Nanobody variants against a clostridial UDP-N-acetylglucosamine kinase

The target is UDP-N-acetylglucosamine kinase from Clostridia. The nanobody's site spans helices, strands and connecting loops, and mixes charged side chains with hydrophobic patches. All structures and outcomes here are computed predictions, plausible but untested by experiment.

Target sequence: MKRYTVIAGINGVGKSSLRGVLEGQGILLGHVIDADMIAREHHNDPISAGKQAIKEINECLKRDISFTQETTLAGRRIEQTMKQAKKQGYSISLFYVGISSMEESIIRIANRVRKGGHNIPTEDVLRRYKGRFEAFKRVVSYCDEITFYDNENGFVKVAELVNGIFRYTNGYRPAWLTELKTVVGWQEGKE

Starting nanobody sequence: EVQLVESGGGLVQPGGSLRLSCAASGFSFKFSARIGWVRRAPGKGEELVARIESVIGPTYYADSVKGRFTISADISKNTAYLQMNSLRVEDTAVYYCARETRRINRPPTFDIWGQGTLVTVSS

Co-folded model of the target and the binder:
Amino acid sequence: MKRYTVIAGINGVGKSSLRGVLEGQGILLGHVIDADMIAREHHNDPISAGKQAIKEINECLKRDISFTQETTLAGRRIEQTMKQAKKQGYSISLFYVGISSMEESIIRIANRVRKGGHNIPTEDVLRRYKGRFEAFKRVVSYCDEITFYDNENGFVKVAELVNGIFRYTNGYRPAWLTELKTVVGWQEGKE
Amino acid sequence: EVQLVESGGGLVQPGGSLRLSCAASGFSFKFSARIGWVRRAPGKGEELVARIESVIGPTYYADSVKGRFTISADISKNTAYLQMNSLRVEDTAVYYCARETRRINRPPTFDIWGQGTLVTVSS
């Protein structure tokens, strides 16, 4: 079964480390589109690196092979890729990684701005905060499954979303997950 | 609880048409839902007839029904449909709708099934 795997989260949460954990569990990720390696090969030119990543995605889709992408979910390309992959019969699995302390810092800054406080650069923090929710909402309906990890003290699976039903898989309830669940408005599973 | 309920089966002449419905509860077609119609004729195994993905549309038709059957979904009614045209005697079967669940560490499986609805094509 051909699969499009997406490993997602804001920069710094450990997306590539989770990729290694998944591989160690025997999960087949297919062709890995490693954005950091592409950026280094393209002299950290984001335009050139982005073009190469799109080329590799398109080659995988053309050849009907399984592939894995690490992403922040920013932009519109990820939704387009998910739509095309599903039309071609791919299964889509999303692994989302958060770190409570990083997400709490973003929320704290956003709350200060809402109350009239100012820290530089406030616009960039708000853009990331809003983009996280908006991007996730746009892609959630395409995913066959979503697995949520927190990486504050090593990777912990905290929840899953399967067939539109959200279920906690751990007693640990990070605040970022609770907020995201509220924003998306999932139906909760009874068990 | 998650349920699928079929309706619309019955007796029809060869060349006729029927529309089967599959009403879902306990989960929403607003999120990726994969609904298949599977038929079982007397003394025969199961055949996947068609599959739809609720967000992007039809994803599979068996060769035996291509051009005659159309699968669709109405997200607002949380219901999938199988429009069966130009029916033949060999289409006689009990038709089940089923939800296909796909997980990264497991093979795809149909985990929720309806009760089935009988379609008889006979002169």

Numbering is sequential along each chain, not by an antibody scheme. Each round makes replacements in the baseline, the best nanobody so far.

Round 1 makes S32->G + I56->V. In CDR1, S32 hydrogen-bonds to target K86 and the S141 backbone and touches Y142, while I56 in CDR2 rests on target K86, K87 and Y142. Predicted binding is stronger, and this becomes the baseline. V56 keeps the same partners with one less carbon, whereas G32 only grazes target S141. The contacts do not explain the gain.

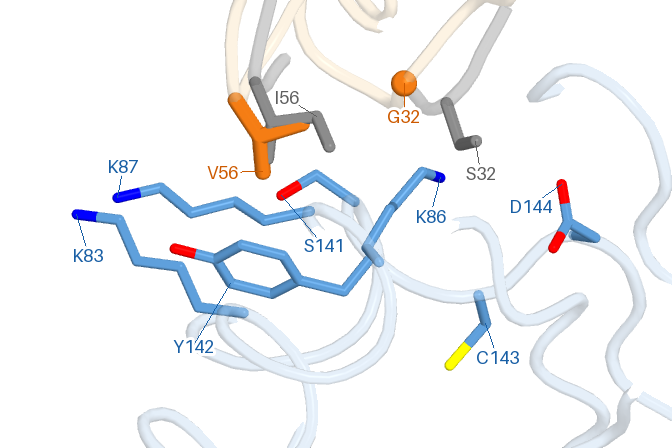
I56->V + S32->G near target K86, K87, S141 and Y142, with old side chains gray, new ones orange and target residues blue. Here and below, any dashes link polar atoms that lie close in one sampled model; the discussion ignores those that don't recur across predictions.

Round 2 tries R34->Y + D111->Q. R34 in CDR1 forms a salt bridge with target D144 and a hydrogen bond to the Y90 backbone, though it lies near the positive K86. D111 in CDR3 brushes target N163. Predicted binding is much weaker, and the baseline stays. Y34 hydrogen-bonds to target K86 but loses both arginine interactions, which probably outweigh any relief from charge repulsion.

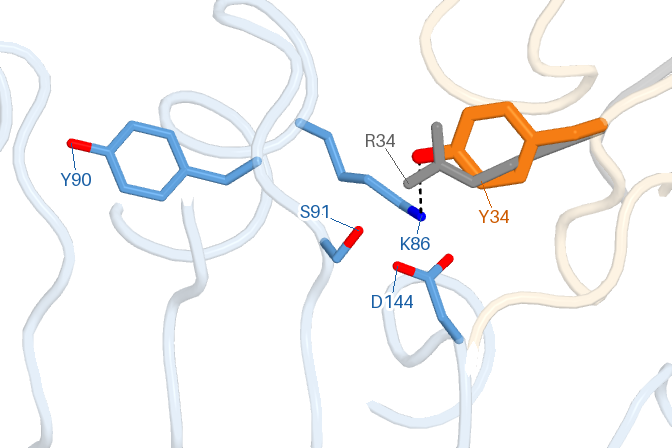
R34->Y beside target K86, Y90 and D144.

Round 3 combines R34->Y + I104->V + D111->N. Besides the two residues just described, this changes CDR3's I104, which lies against target R3, I27 and F95 and bonds through its backbone to E145. The set is predicted to impair binding and is dropped. Y34 hydrogen-bonds to target K86 and D144, V104 falls short of target F95, and N111 has no lasting contact. The missing salt bridge is again a plausible cause, although both rounds also replace D111.

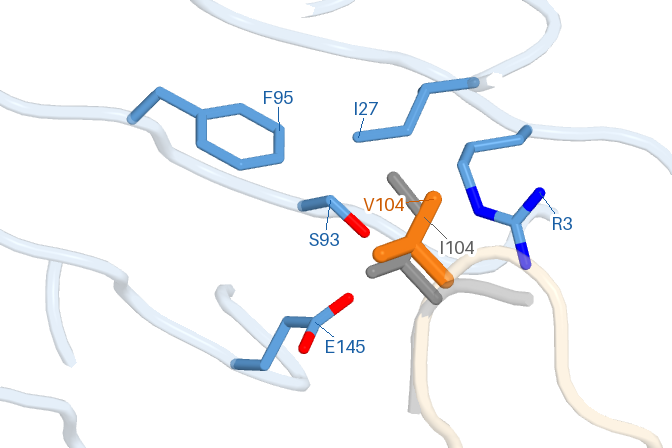
I104->V among target R3, I27, F95 and E145.

Round 4 makes K30->R + F31->Y + G32->S in CDR1. K30 and G32 skim target S141, and F31 sits against target G164 and W186. Predicted binding is essentially unchanged, so the baseline stands. S32 regains its hydrogen bonds, Y31 adds contact with target V140, and R30 stays peripheral. Extra contacts evidently need not bring a net benefit.

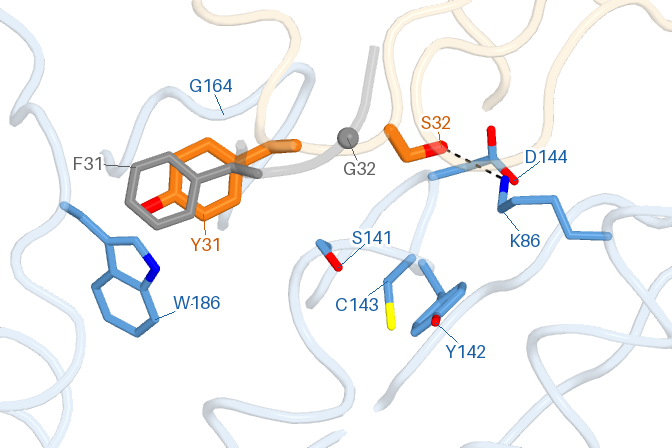
F31->Y + G32->S near target K86, S141, G164 and W186.

Round 5 pairs F31->Y + P58->A. F31 leans on target G164 and W186, while P58 in CDR2 has no consistent partner. The pair is predicted to improve binding and is carried forward. Y31 keeps the ring's contacts and adds a hydrogen bond to the target G185 backbone, and A58 reaches target K87. Either could contribute, and removing proline may let CDR2 settle closer to the target helix.

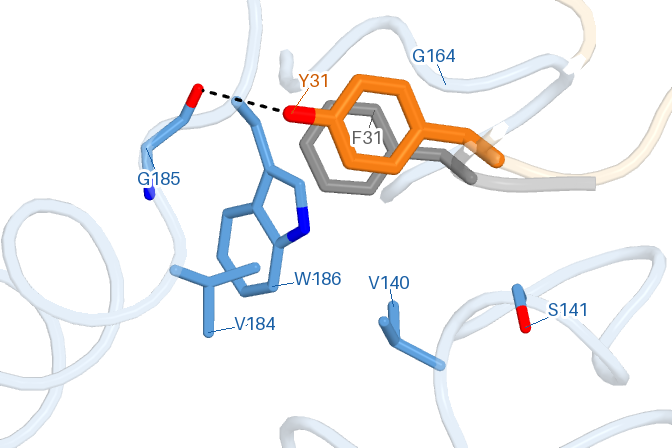
F31->Y beside target G164, G185 and W186.

Round 6 introduces R34->F + R102->Y. R34 bonds to target D144 and Y90, and R102 in CDR3 touches target M1 and D144 and hydrogen-bonds to S91. Predicted binding is far weaker, and neither replacement is kept. The variant cannot be placed reliably, so its contacts are unknown. Removing two positive side chains around the target's acidic D144 is a likely cost.

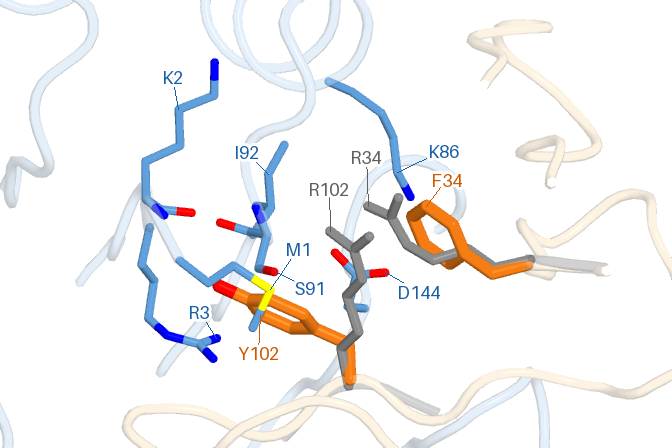
R102->Y + R34->F overlaid on the baseline pose, near target M1, S91 and D144.

Round 7 makes K30->R + G32->S + A58->Q. The first two residues graze target S141, and A58 touches target K87. Predicted binding strengthens, giving a new baseline. S32 recovers its bonds to target K86 and S141, and Q58 spans target K87 and G89, although binder Y31 loses its hydrogen bond and binder E53 its salt bridge to target K86. This design differs from the round 4 variant only by glutamine in place of proline at 58, which points to Q58, perhaps through its longer reach.

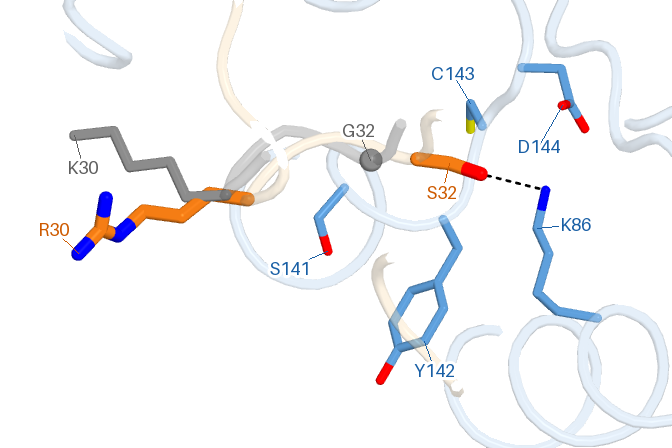
G32->S + K30->R near target K86, S141 and Y142.

Round 8 tests S32->Y + T101->R. S32 fits against target K86, S141 and Y142, and T101 in CDR3 hydrogen-bonds to target N163. The pair is predicted to impair binding severely and is discarded. No dependable arrangement of the complex emerges. Both replacements put large side chains where small ones approach the target closely, so crowding is a reasonable guess.

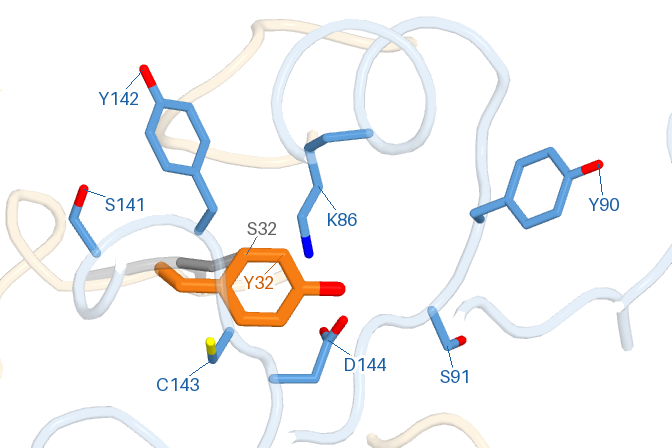
S32->Y overlaid on the baseline pose, near target K86, S141, Y142 and D144.

Round 9 combines R30->K + V56->I + I104->Y. R30 skims target S141, V56 rests on target K86, K87 and Y142, and I104 contacts target R3, I27, S93, F95 and E145. Predicted binding is about the same, and the baseline is retained. I56 additionally reaches target K83. Y104 loses target R3 and S93 but keeps I27, F95 and the backbone bond to E145, which may be enough at this position.

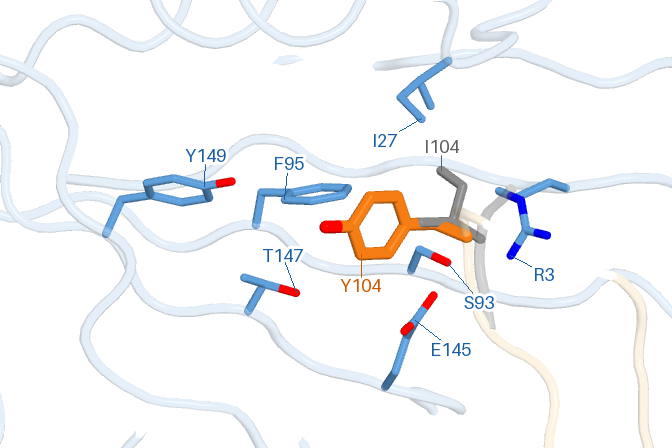
I104->Y among target I27, S93, F95 and E145.

Round 10 makes S32->H + I104->V, changing the serine bonded to target K86 and S141 and the isoleucine over target I27 and F95. Predicted binding is weaker, so the baseline remains. H32 hydrogen-bonds to target K86 and D144 but loses the backbone bond to S141, and neighboring binder Y31 loses target V140, G164 and W186. V104 keeps most contacts, suggesting that the bulkier histidine does the harm by shifting CDR1.

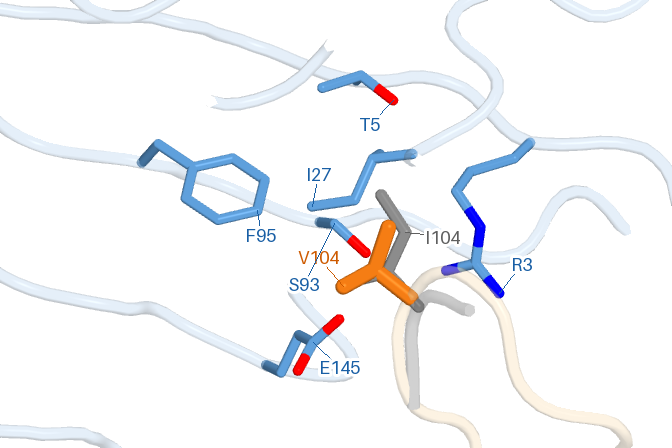
I104->V near target R3, I27, S93 and F95.

Round 11 tries V55->P + V56->I + T101->N. In CDR2, V55 lies on target S141 and Y142, and V56 on target K86, K87 and Y142. T101 bonds to target N163. Predicted binding falls sharply, and the set is rejected without a trustworthy pose. Since I56 is tolerated elsewhere, suspicion falls on proline distorting CDR2 or asparagine fitting poorly at 101.

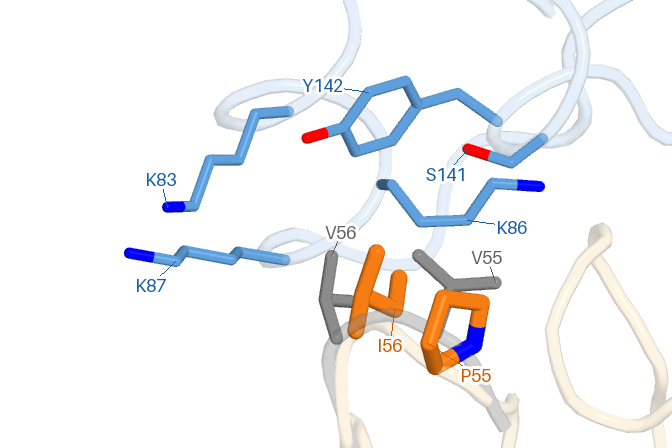
V56->I + V55->P overlaid on the baseline pose, near target K86, K87, S141 and Y142.

Round 12 shortens two CDR3 side chains with T101->S + I104->V. T101 hydrogen-bonds to target N163, and I104 covers the patch around target I27 and F95. Predicted binding holds level, and the baseline is unchanged. S101 only brushes target V162 and N163, while V104 loses target S93 and F95 but keeps its backbone bond. Neither the threonine's hydrogen bond nor the isoleucine's full reach appears essential, which supports histidine as the problem in round 10.

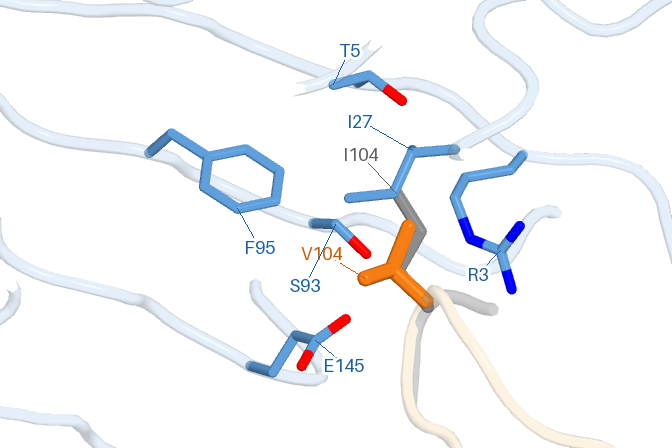
I104->V beside target I27, S93, F95 and E145.

Round 13 makes Y31->R + E53->D + I104->Y. Y31 lies against target V140, G164 and W186, E53 in CDR2 against target K86, and I104 against the target's I27 and F95 patch. The combination is predicted to impair binding greatly and is set aside. Its placement is uncertain. Y104 is tolerated in round 9, so the likelier causes are a charge in place of the ring at 31 or the shorter acid at 53.

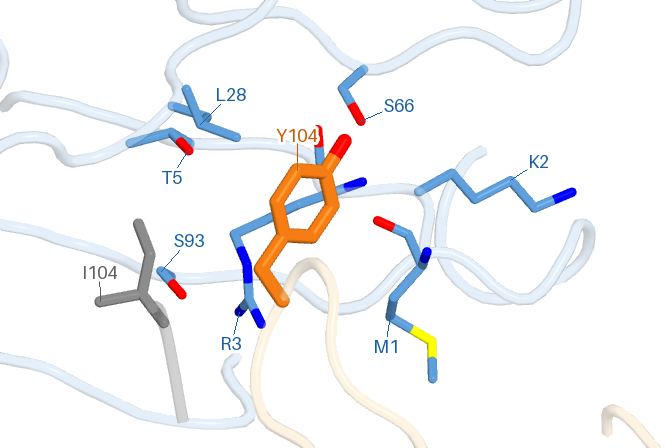
I104->Y overlaid on the baseline pose, near target R3, T5 and S93.

Round 14 pairs Y31->F + I104->Y. Y31 contacts target V140, G164 and W186, and I104 sits over target I27, S93 and F95. There is no appreciable change in predicted binding, and the pair is not adopted. F31 keeps the same partners, suggesting that the ring matters more than its hydroxyl. Y104 gives up target S93 but preserves the backbone bond to target E145.

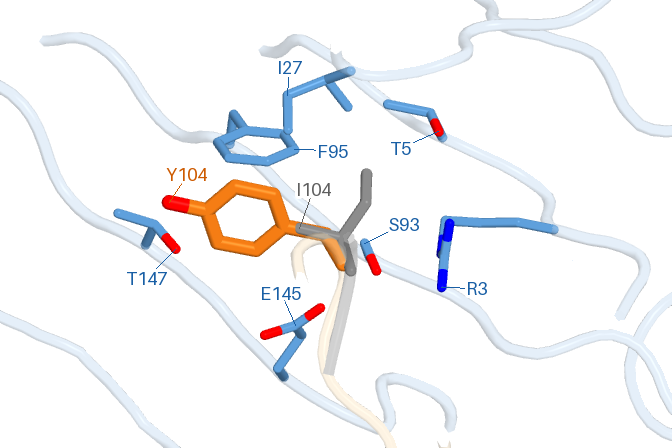
I104->Y near target R3, I27, F95 and E145.

Round 15 tests Y31->F + V56->I + I104->Y, at residues resting around target W186, Y142 and F95, respectively. Predicted binding is comparable to that of the baseline, which stays. F31 adds target S141 and I56 adds target K83, while Y104 loses target R3 and S93. These positions seem to accept some variation in shape as long as they supply a hydrophobic surface.

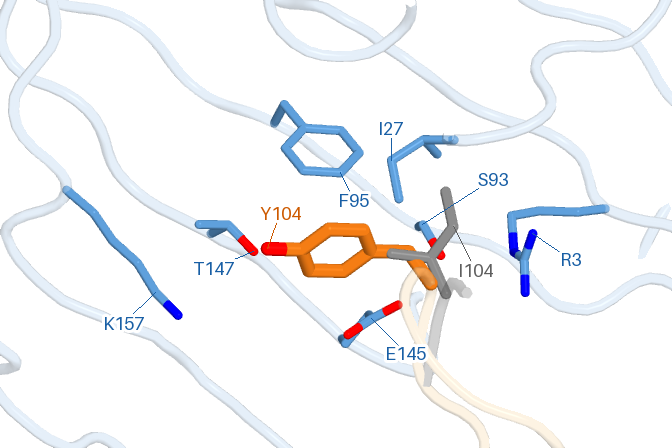
I104->Y with target R3, I27, S93 and F95.

Round 16 introduces R34->Y + V56->W + R103->M. R34 pairs with target D144, and V56 touches target K86, K87 and Y142. R103 in CDR3 forms salt bridges with target E145 and E160 near the positive K157, lies on V162 and bonds through its backbone to R3. Predicted binding is much weaker, and the variant is dropped. No reliable contacts can be read, but lost charge pairing and tryptophan's bulk could each contribute.

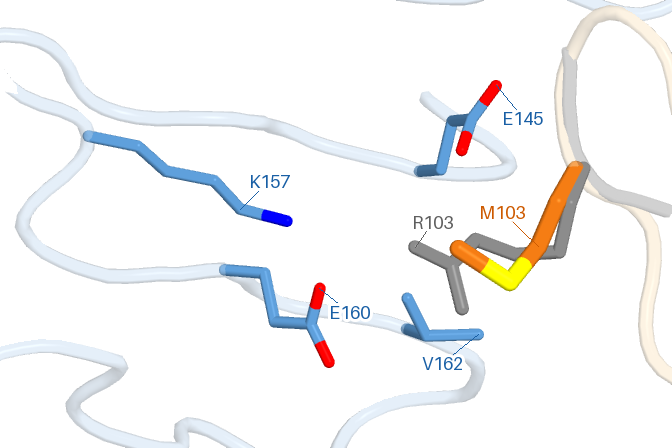
R103->M beside target E145, K157, E160 and V162.

Round 17 makes R103->Y + N105->V in CDR3. R103 bridges target E145 and E160, and N105 touches target I27. These replacements are predicted to impair binding heavily and are not kept. The complex has no well-defined pose. Other variants lose the N105 contact without penalty, so tyrosine's inability to balance the target glutamates is the more likely explanation.

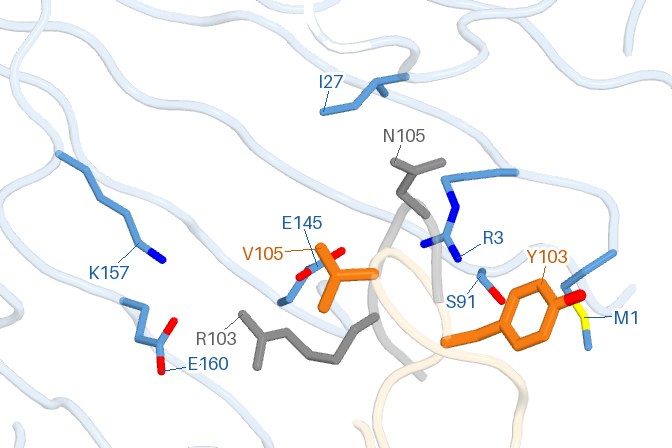
R103->Y + N105->V overlaid on the baseline pose, near target I27, E145 and E160.

Round 18 combines V55->G + R103->H. V55 rests on target S141 and Y142, and R103 engages target E145 and E160. Predicted binding is far weaker, leaving the baseline in place. The variant's position is unresolved. Histidine is shorter than arginine and mostly neutral, so it probably cannot span the glutamates, while glycine removes a packing surface and may loosen CDR2.

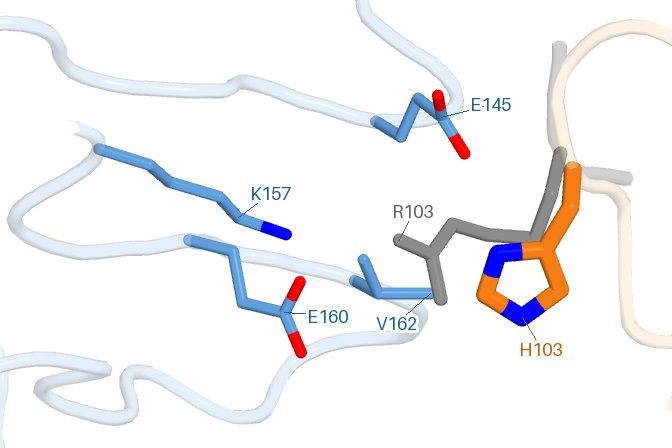
R103->H beside target E145, K157, E160 and V162.

The best design is the one from round 7, with far stronger predicted binding than the start and a confidently modelled interface. Its net replacements are K30->R + F31->Y + I56->V + P58->Q, with serine restored at 32.

Final nanobody sequence: EVQLVESGGGLVQPGGSLRLSCAASGFSFRYSARIGWVRRAPGKGEELVARIESVVGQTYYADSVKGRFTISADISKNTAYLQMNSLRVEDTAVYYCARETRRINRPPTFDIWGQGTLVTVSS

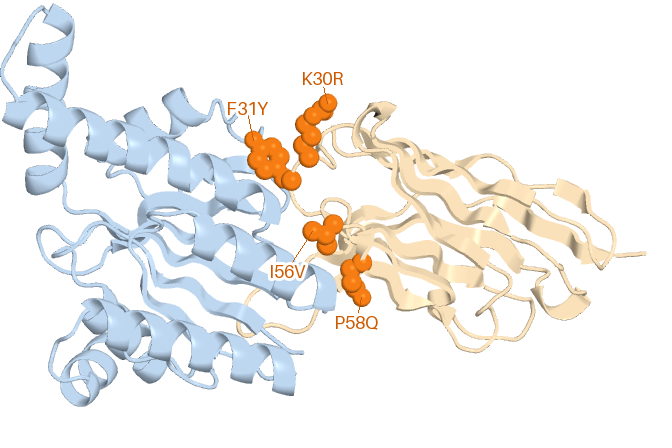
The final complex, with the target pale blue, the binder pale orange and side chains that differ from the start as orange spheres.

The predictions favor a binder that meets the target's acidic residues with arginine: R34 at target D144, and R103 at target E145 and E160, with binder R102 alongside on target M1 and S91. Every variant lacking one of these arginines has weaker predicted binding, although none is replaced alone. Around them, the predictions favor an aromatic ring at binder position 31 against target W186, serine or glycine at 32, valine at 55 and valine or isoleucine at 56 near target Y142, and glutamine at 58 reaching target K87 and G89. Binder position 101 accepts threonine or serine, and 104 accepts isoleucine, valine or tyrosine, each able to keep the backbone bond to target E145.

The changes to avoid, inferred from combined replacements, are neutral residues in place of those arginines, bulky side chains at 32 or 101, a charge at 31, and proline or glycine at 55.